Engineer: The target is an anti-sigma factor antagonist from Desulfatirhabdium butyrativorans: MDILTETAAERTIGRLKGRMDTLTTKTFDQWFANQMEQSRTRLILDMSELVYISSSGLRSLLAAAKQIKAAGGTLVLCGLTGVVRQVFQLSGFFTIFQVVDDLDKALQATG

The starting design is a 73-residue minibinder: SRAEKREVIRRFGEFSFRLADAIMEAGGNLSEERRRELQAEIERQEAELAKLAGRPVTFRDLLKEFGKYVLNN

Co-folded model of the target and the binder:
Amino acid sequence: MDILTETAAERTIGRLKGRMDTLTTKTFDQWFANQMEQSRTRLILDMSELVYISSSGLRSLLAAAKQIKAAGGTLVLCGLTGVVRQVFQLSGFFTIFQVVDDLDKALQATG
Amino acid sequence: SRAEKREVIRRFGEFSFRLADAIMEAGGNLSEERRRELQAEIERQEAELAKLAGRPVTFRDLLKEFGKYVLNN
């Protein structure tokens, strides 16, 4: 799992690539902890290149959302596609997270 | 009671996580039959949780409550 970090006008964008499963979710957890250490609490996760997410990955996203809320920040997900999108749709996680279509929409939602 | 409501909400969240894994494992080969099977399982879980809760509930309503519980605690 790879995460490319970008900053745009007080927002931090994490571009998730590959798989978010039991073995690789630690990469996201470490990346997120690093953002929180830098007080980067307005986050956008671009998931357009994420091809796999397990329940471990979903739990880590929830933990991140909780920490962002406690810090008074925002967390927006975007770019869900393929089977990952089906997971969110069929398991109901669209009702928990703020999800928009793509990065442009996420920048508007956080801007 | 609040404790019973929290347990229903917690159990619902746990089922949703298991459902996510099942959908992901079926990925790439999700047939119409498999999609119907997953939907039927959702309906069975809604019925089971409704019995535990003592009232009609939907998966999405309880998942919203689960999200609020997790995000606020």
């Amino acid at each position: 799992m790879d995460i490319l970090t970008e900053t745009a006008a007080e927002r931090t964008i994490g571009r998730l690539k590959g798989r978010m499963d039991t073995l690789t979710t630690k990469t996201f957890d470490q990346w997120f902890a690093n953002q929180m250490e830098q007080s980067r609490t307005r986050l956008i996760l671009d998931m357009s290149e994420l091809v796999y997410i397990s329940s471990s990955g979903l739990r880590s996203l929830l933990a991140a959302a909780k920490q962002i809320k406690a810090a008074g920040g925002t967390l927006v997900l975007c770019g869900l596609t393929g089977v990952v999108r089906q997971v969110f749709q069929l398991s109901g996680f669209f009702t928990i997270f703020q999800v928009v279509d793509d990065l442009d929409k996420a920048l508007q939602a956080t801007g | 009671s609040r404790a019973e409501k929290r347990e229903v909400i917690r159990r619902f969240g746990e089922f949703s996580f298991r459902l996510a894994d099942a959908i992901m494992e079926a990925g790439g080969n999700l047939s119409e039959e498999r999609r119907r099977e997953l939907q039927a399982e959702i309906e069975r879980q809604e019925a089971e949780l409704a019995k535990l809760a003592g009232r009609p509930v939907t998966f999405r309503d309880l998942l919203k409550e689960f999200g609020k519980y997790v995000l606020n605690n």

How does it sit?

Analyst: All structures and binding outcomes here are computed, not measured. On binder helix 1, Phe17, Ile23 and Met24 cover a largely hydrophobic target surface including Leu58, Val87 and Phe93. Binder Glu14 forms a salt bridge with target Arg59, and binder Asp21 hydrogen-bonds to target Ser55. Helix 3 runs past target Gly92 and Ile96 toward Lys66.

Engineer: What does p.Leu71Phe do, at the end of binder helix 3?

Analyst: It is predicted to boost binding, and this mutant becomes the incumbent. Leucine rests against target Ala65 and Lys66; phenylalanine also reaches Lys69 and Ile96. The broader ring probably covers more nonpolar surface, including the lysines' hydrocarbon stems, although binder Leu63 and Lys64 lose contacts.

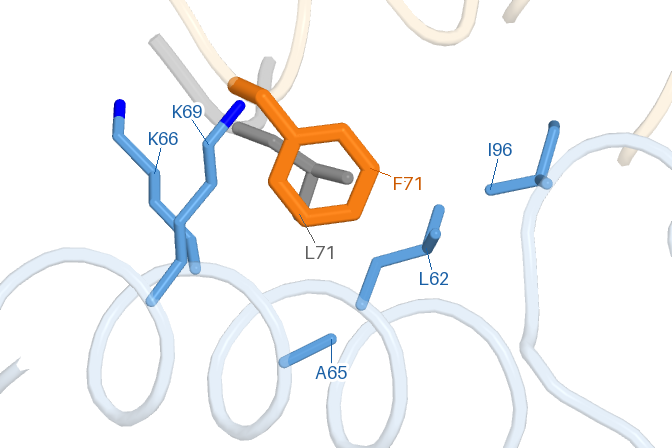
The p.Leu71Phe swap, old side chain gray and new orange, with target Ala65, Lys66, Lys69 and Ile96 in blue. Dashes in these pictures mark polar contacts in a single prediction; the discussion ignores those that don't recur across predictions.

Engineer: And p.Ala20Leu, in helix 1?

Analyst: Predicted affinity falls. Alanine's backbone hydrogen bond to target Ser91 gives way to leucine contacts with target Ser54, Leu58, Val87 and Phe93. The extra bulk may keep the helix from seating closely.

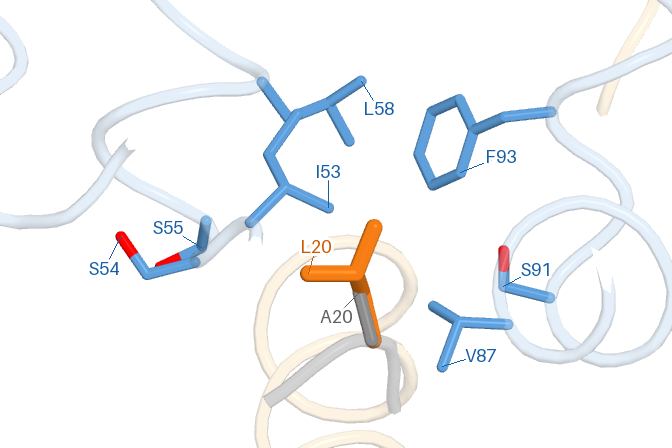
The p.Ala20Leu swap with target Leu58, Val87, Ser91 and Phe93.

Engineer: What about p.Ala20Gly and p.Asp21Glu, with p.Leu63Lys in helix 3?

Analyst: Computed binding goes down. Glycine keeps the bond to target Ser91 and lysine adds another, but glutamate retains only part of aspartate's hold on target Ser55. Longer reach or glycine's flexibility could be responsible; neither is isolated.

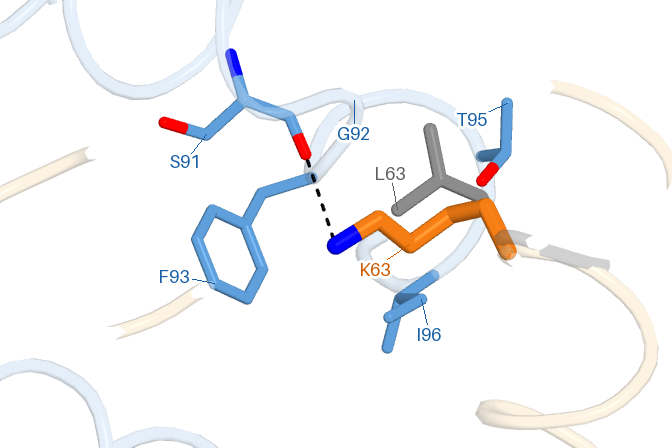
The p.Leu63Lys swap with target Ser91 and Gly92.

Engineer: How do p.Ile23Gln and p.Phe59Met fare?

Analyst: They are predicted to weaken binding greatly. Glutamine hydrogen-bonds to the target's Gln86 backbone but puts a polar group against Val87 and Leu90. In helix 3, methionine only grazes target Ser91, where phenylalanine rested. Either could loosen the fit.

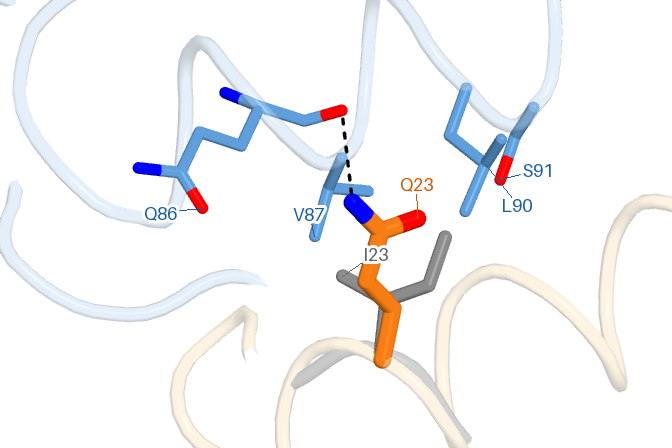
The p.Ile23Gln swap with target Gln86, Val87 and Leu90.

Engineer: And p.Gly27Leu, in the loop after helix 1, with p.Leu63Glu?

Analyst: The predicted effect is negative. Binder position 27 still only brushes target Val83, and position 63 stays against target Gly92. Partly burying a charge may be costly, and binder Arg60 also loses target Thr95.

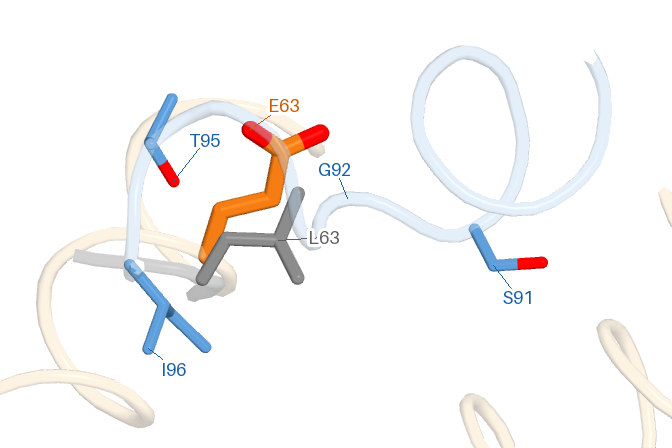
The p.Leu63Glu swap with target Gly92 and Thr95.

Engineer: What follows from p.Glu14Pro with p.Gly67Tyr?

Analyst: Predicted affinity falls sharply. Tyrosine reaches from helix 3 to target Leu62, Phe93 and Ile96, where glycine made scant contact. However, proline removes the salt bridge to target Arg59 and may distort helix 1, while binder Phe66 loses target Ile96.

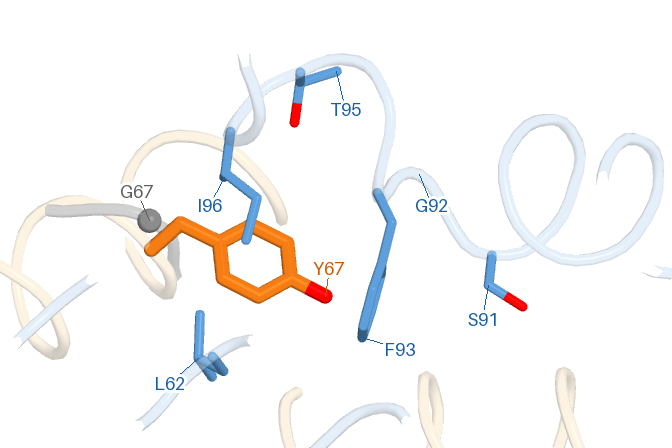
The p.Gly67Tyr swap with target Leu62, Phe93 and Ile96.

Engineer: Suppose p.Gly67Tyr comes with the loop swap p.Gly28Ala?

Analyst: This mutant is predicted to diminish binding relative to the incumbent. Alanine, like glycine, hardly meets the target. Tyrosine makes the same new contacts, but binder Phe66 again loses target Ile96, and binder Ala20 loses its hydrogen bond. The ring may crowd its neighbours.

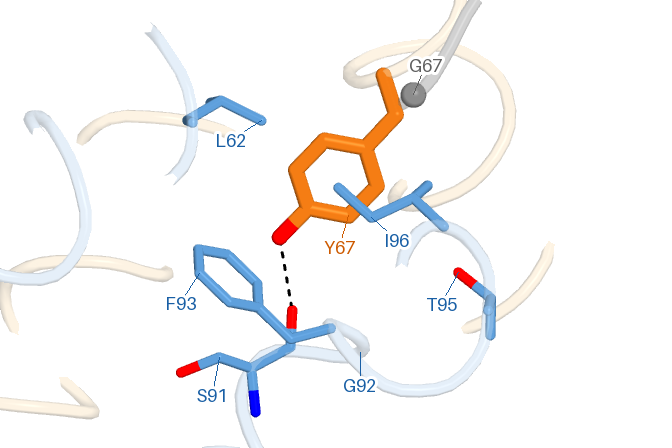
The p.Gly67Tyr swap with target Leu62, Ser91, Phe93 and Ile96.

Engineer: What about p.Ile23Met, p.Met24Tyr and p.Arg60Tyr?

Analyst: Computed binding goes down steeply. Binder positions 23 and 60 keep their partners, but Tyr24 leaves the target's Ile53, Val83, Val84 and Val87 to hydrogen-bond with target Arg19 and Asp21. Those bonds may poorly repay the lost hydrophobic contact, though the other swaps could contribute.

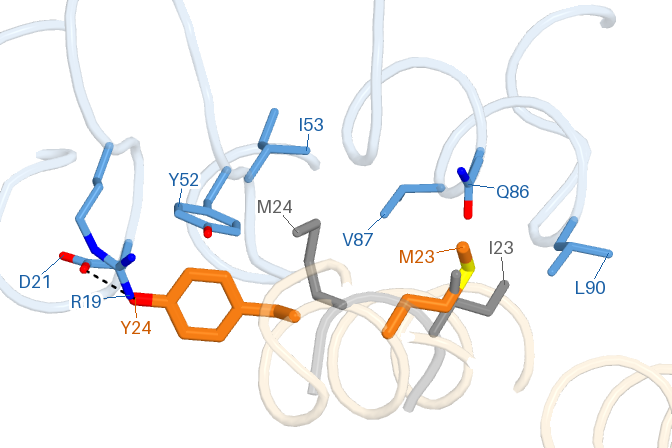
The p.Met24Tyr and p.Ile23Met swaps with target Arg19, Asp21, Tyr52 and Val87.

Engineer: And p.Phe17Ser alone?

Analyst: The predicted effect is strongly negative. Phenylalanine nestles among target Ser55, Leu58, Arg59, Leu62 and Phe93; with small, polar serine, the binder cannot be placed reliably. That suggests the ring is an anchor.

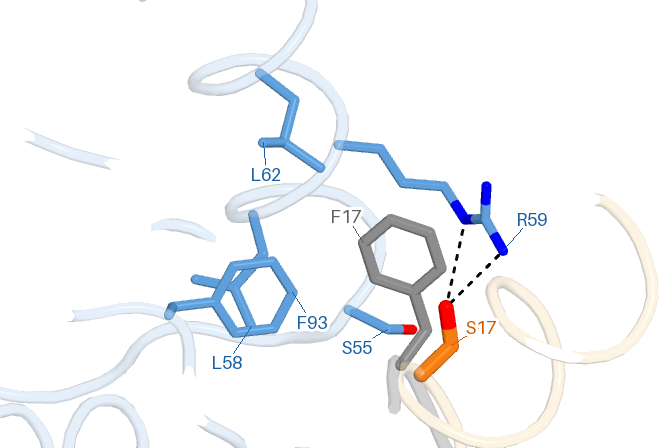
The p.Phe17Ser swap with target Leu58, Arg59, Leu62 and Phe93.

Engineer: What does p.Phe66Ser do in helix 3?

Analyst: It is predicted to weaken binding substantially. Phenylalanine lies against target Leu62 and Ile96, whereas serine makes no lasting contact, probably leaving that greasy patch poorly covered.

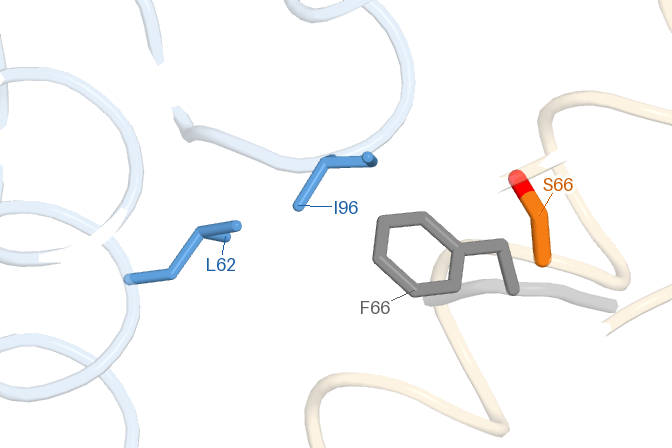
The p.Phe66Ser swap with target Leu62 and Ile96.

Engineer: How about p.Phe59Leu with p.Phe71Val?

Analyst: Predicted affinity falls a long way. Leucine loses target Ser91, and valine keeps only target Lys69, giving up Ala65, Lys66 and Ile96. Both seem too short to replace the rings, though their separate costs are unknown.

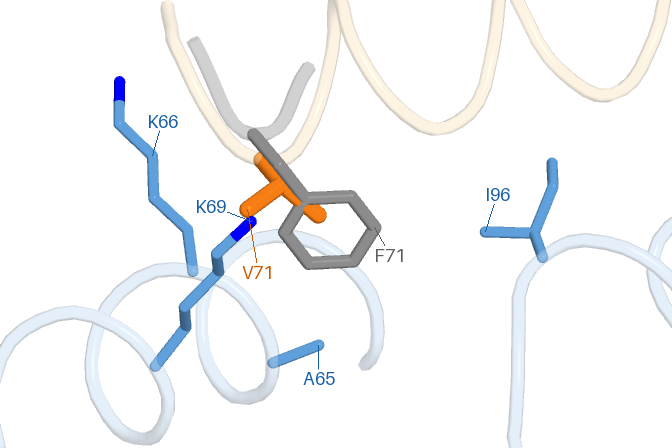
The p.Phe71Val swap with target Ala65, Lys66, Lys69 and Ile96.

Engineer: And p.Ser16Leu in helix 1, with p.Gly27Lys?

Analyst: Computed binding goes up greatly, and both join the incumbent. Leucine meets target Phe93 as serine did, but plausibly suits an aromatic neighbour better. Lysine only skims target Val83 and Gln86. Contacts elsewhere are lost, including binder Ala20's hydrogen bond, so the gain's size is unexplained and neither swap gets sole credit.

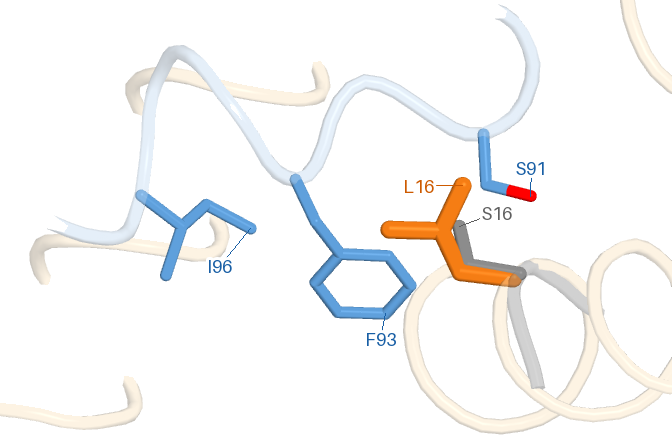
The p.Ser16Leu swap with target Ser91, Phe93 and Ile96.

Engineer: What happens with p.Phe66Met?

Analyst: It is predicted to diminish binding. Methionine merely brushes target Leu62 and Ile96, where the ring sat firmly. Shape appears to matter here as well as hydrophobicity.

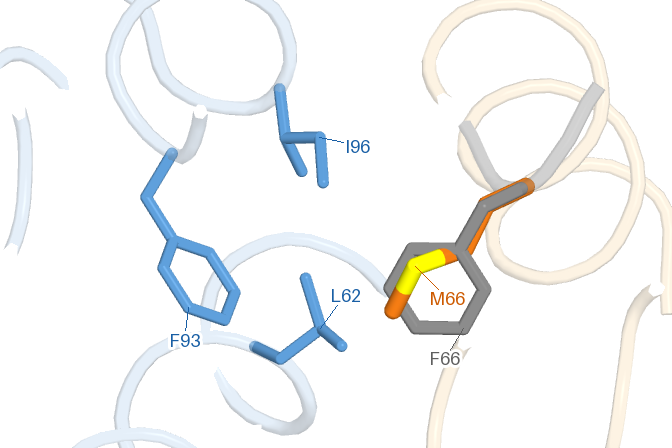
The p.Phe66Met swap with target Leu62, Phe93 and Ile96.

Engineer: And p.Leu19His in helix 1, with p.Leu63Ile?

Analyst: Predicted affinity is essentially unchanged, so the incumbent stays. Histidine keeps target Ser91, adding a hydrogen bond to it and contact with target Leu90. Isoleucine extends from target Gly92 to Thr95 and Ile96. These additions bring no evident net benefit.

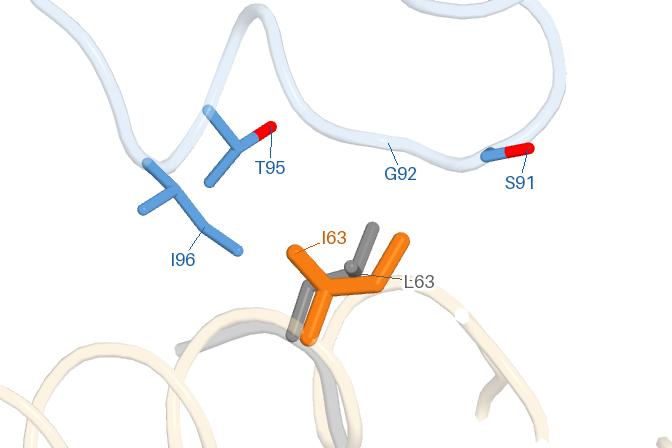
The p.Leu63Ile swap with target Gly92, Thr95 and Ile96.

Engineer: What of p.Arg44Glu, p.Gln45Phe and p.Leu49Tyr, in helix 2?

Analyst: Together they are predicted to strengthen binding, and all are carried forward. None holds a steady target contact before or after, so the interface doesn't explain it. An effect on the binder's own fold is possible.

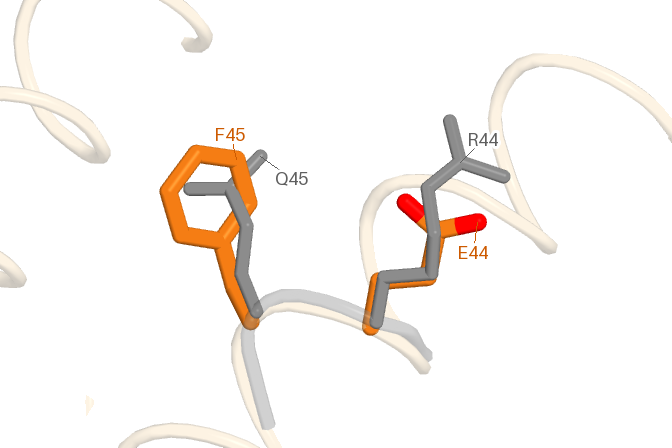
The p.Arg44Glu and p.Gln45Phe swaps, with no target residue near enough to draw.

Engineer: How do p.Gly28Gln, p.Arg60Gln and p.Phe66Met fare?

Analyst: Their predicted effect is heavily negative. Binder Gln28 settles against target Val83 and Gln86, which glycine only grazed, and position 60 stays marginal at target Thr95. Methionine again loosens contact with target Leu62 and Ile96, which probably explains part of the loss.

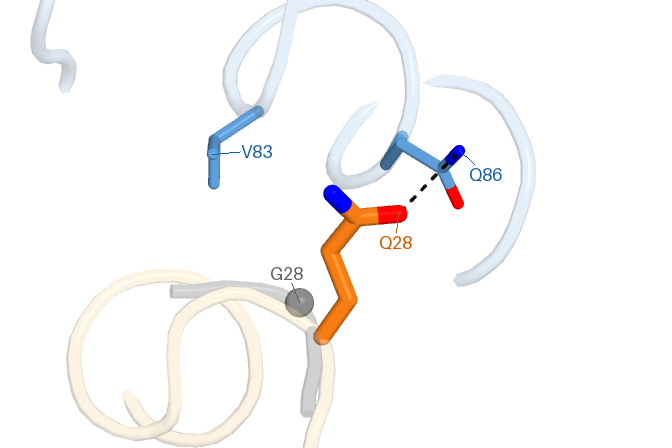
The p.Gly28Gln swap with target Val83 and Gln86.

Engineer: And p.Ala20Met with p.Phe71Tyr?

Analyst: Computed binding goes down sharply. Tyrosine keeps the ring's contacts and hydrogen-bonds to the target's Ile96 backbone. Where alanine made light contact, methionine presses against target Ile53, Leu58, Val87 and Phe93, while binder Met24 loses target Ile53. Crowding would fit the earlier leucine result, but this pair doesn't isolate it.

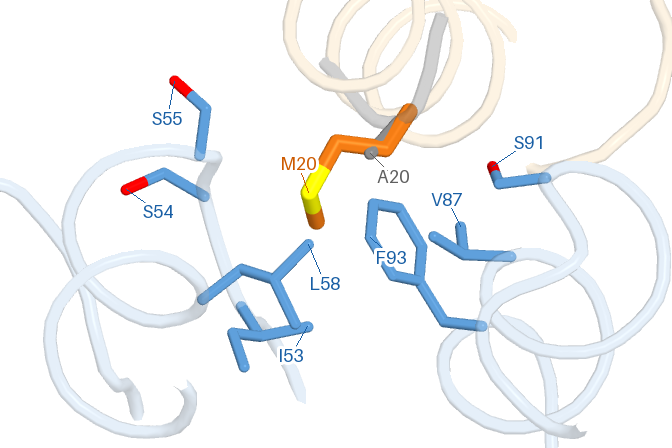
The p.Ala20Met swap with target Ile53, Leu58, Val87 and Phe93.

Engineer: Which design comes out best overall?

Analyst: The incumbent carrying p.Ser16Leu, p.Gly27Lys, p.Arg44Glu, p.Gln45Phe, p.Leu49Tyr and p.Leu71Phe: SRAEKREVIRRFGEFLFRLADAIMEAKGNLSEERRRELQAEIEEFEAEYAKLAGRPVTFRDLLKEFGKYVFNN

Its predicted binding is far stronger than the starting design's, and its interface is confidently modelled.

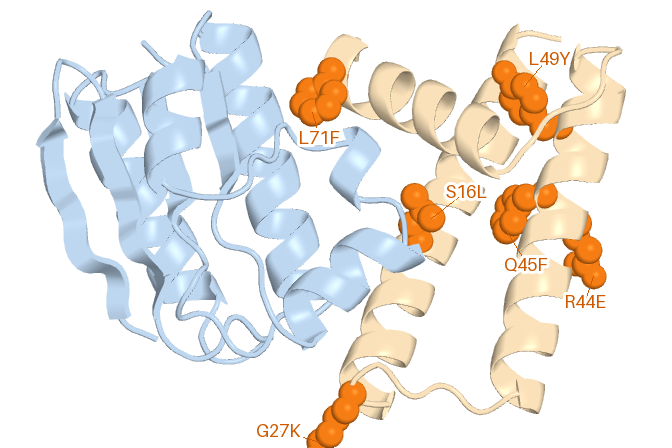
The final complex, target pale blue and binder pale orange, with side chains that differ from the start as orange spheres.

Engineer: What does this target want from a binder?

Analyst: The predictions favor phenylalanine at binder positions 17, 66 and 71, each supported by a lone swap. The first covers target Leu58 and Phe93, the second target Leu62 and Ile96, and the third target Ala65, Lys66 and Lys69.

Less certainly, combined swaps favor nonpolar binder Leu16, Ile23 and Met24, with Glu14 facing target Arg59 and the binder's short, acidic Asp21 facing target Ser55. They also favor keeping alanine at binder position 20. The predictions argue against bulk there and probably at 67, against shrinking the interface rings, and against trading hydrophobic contact for extra hydrogen bonds.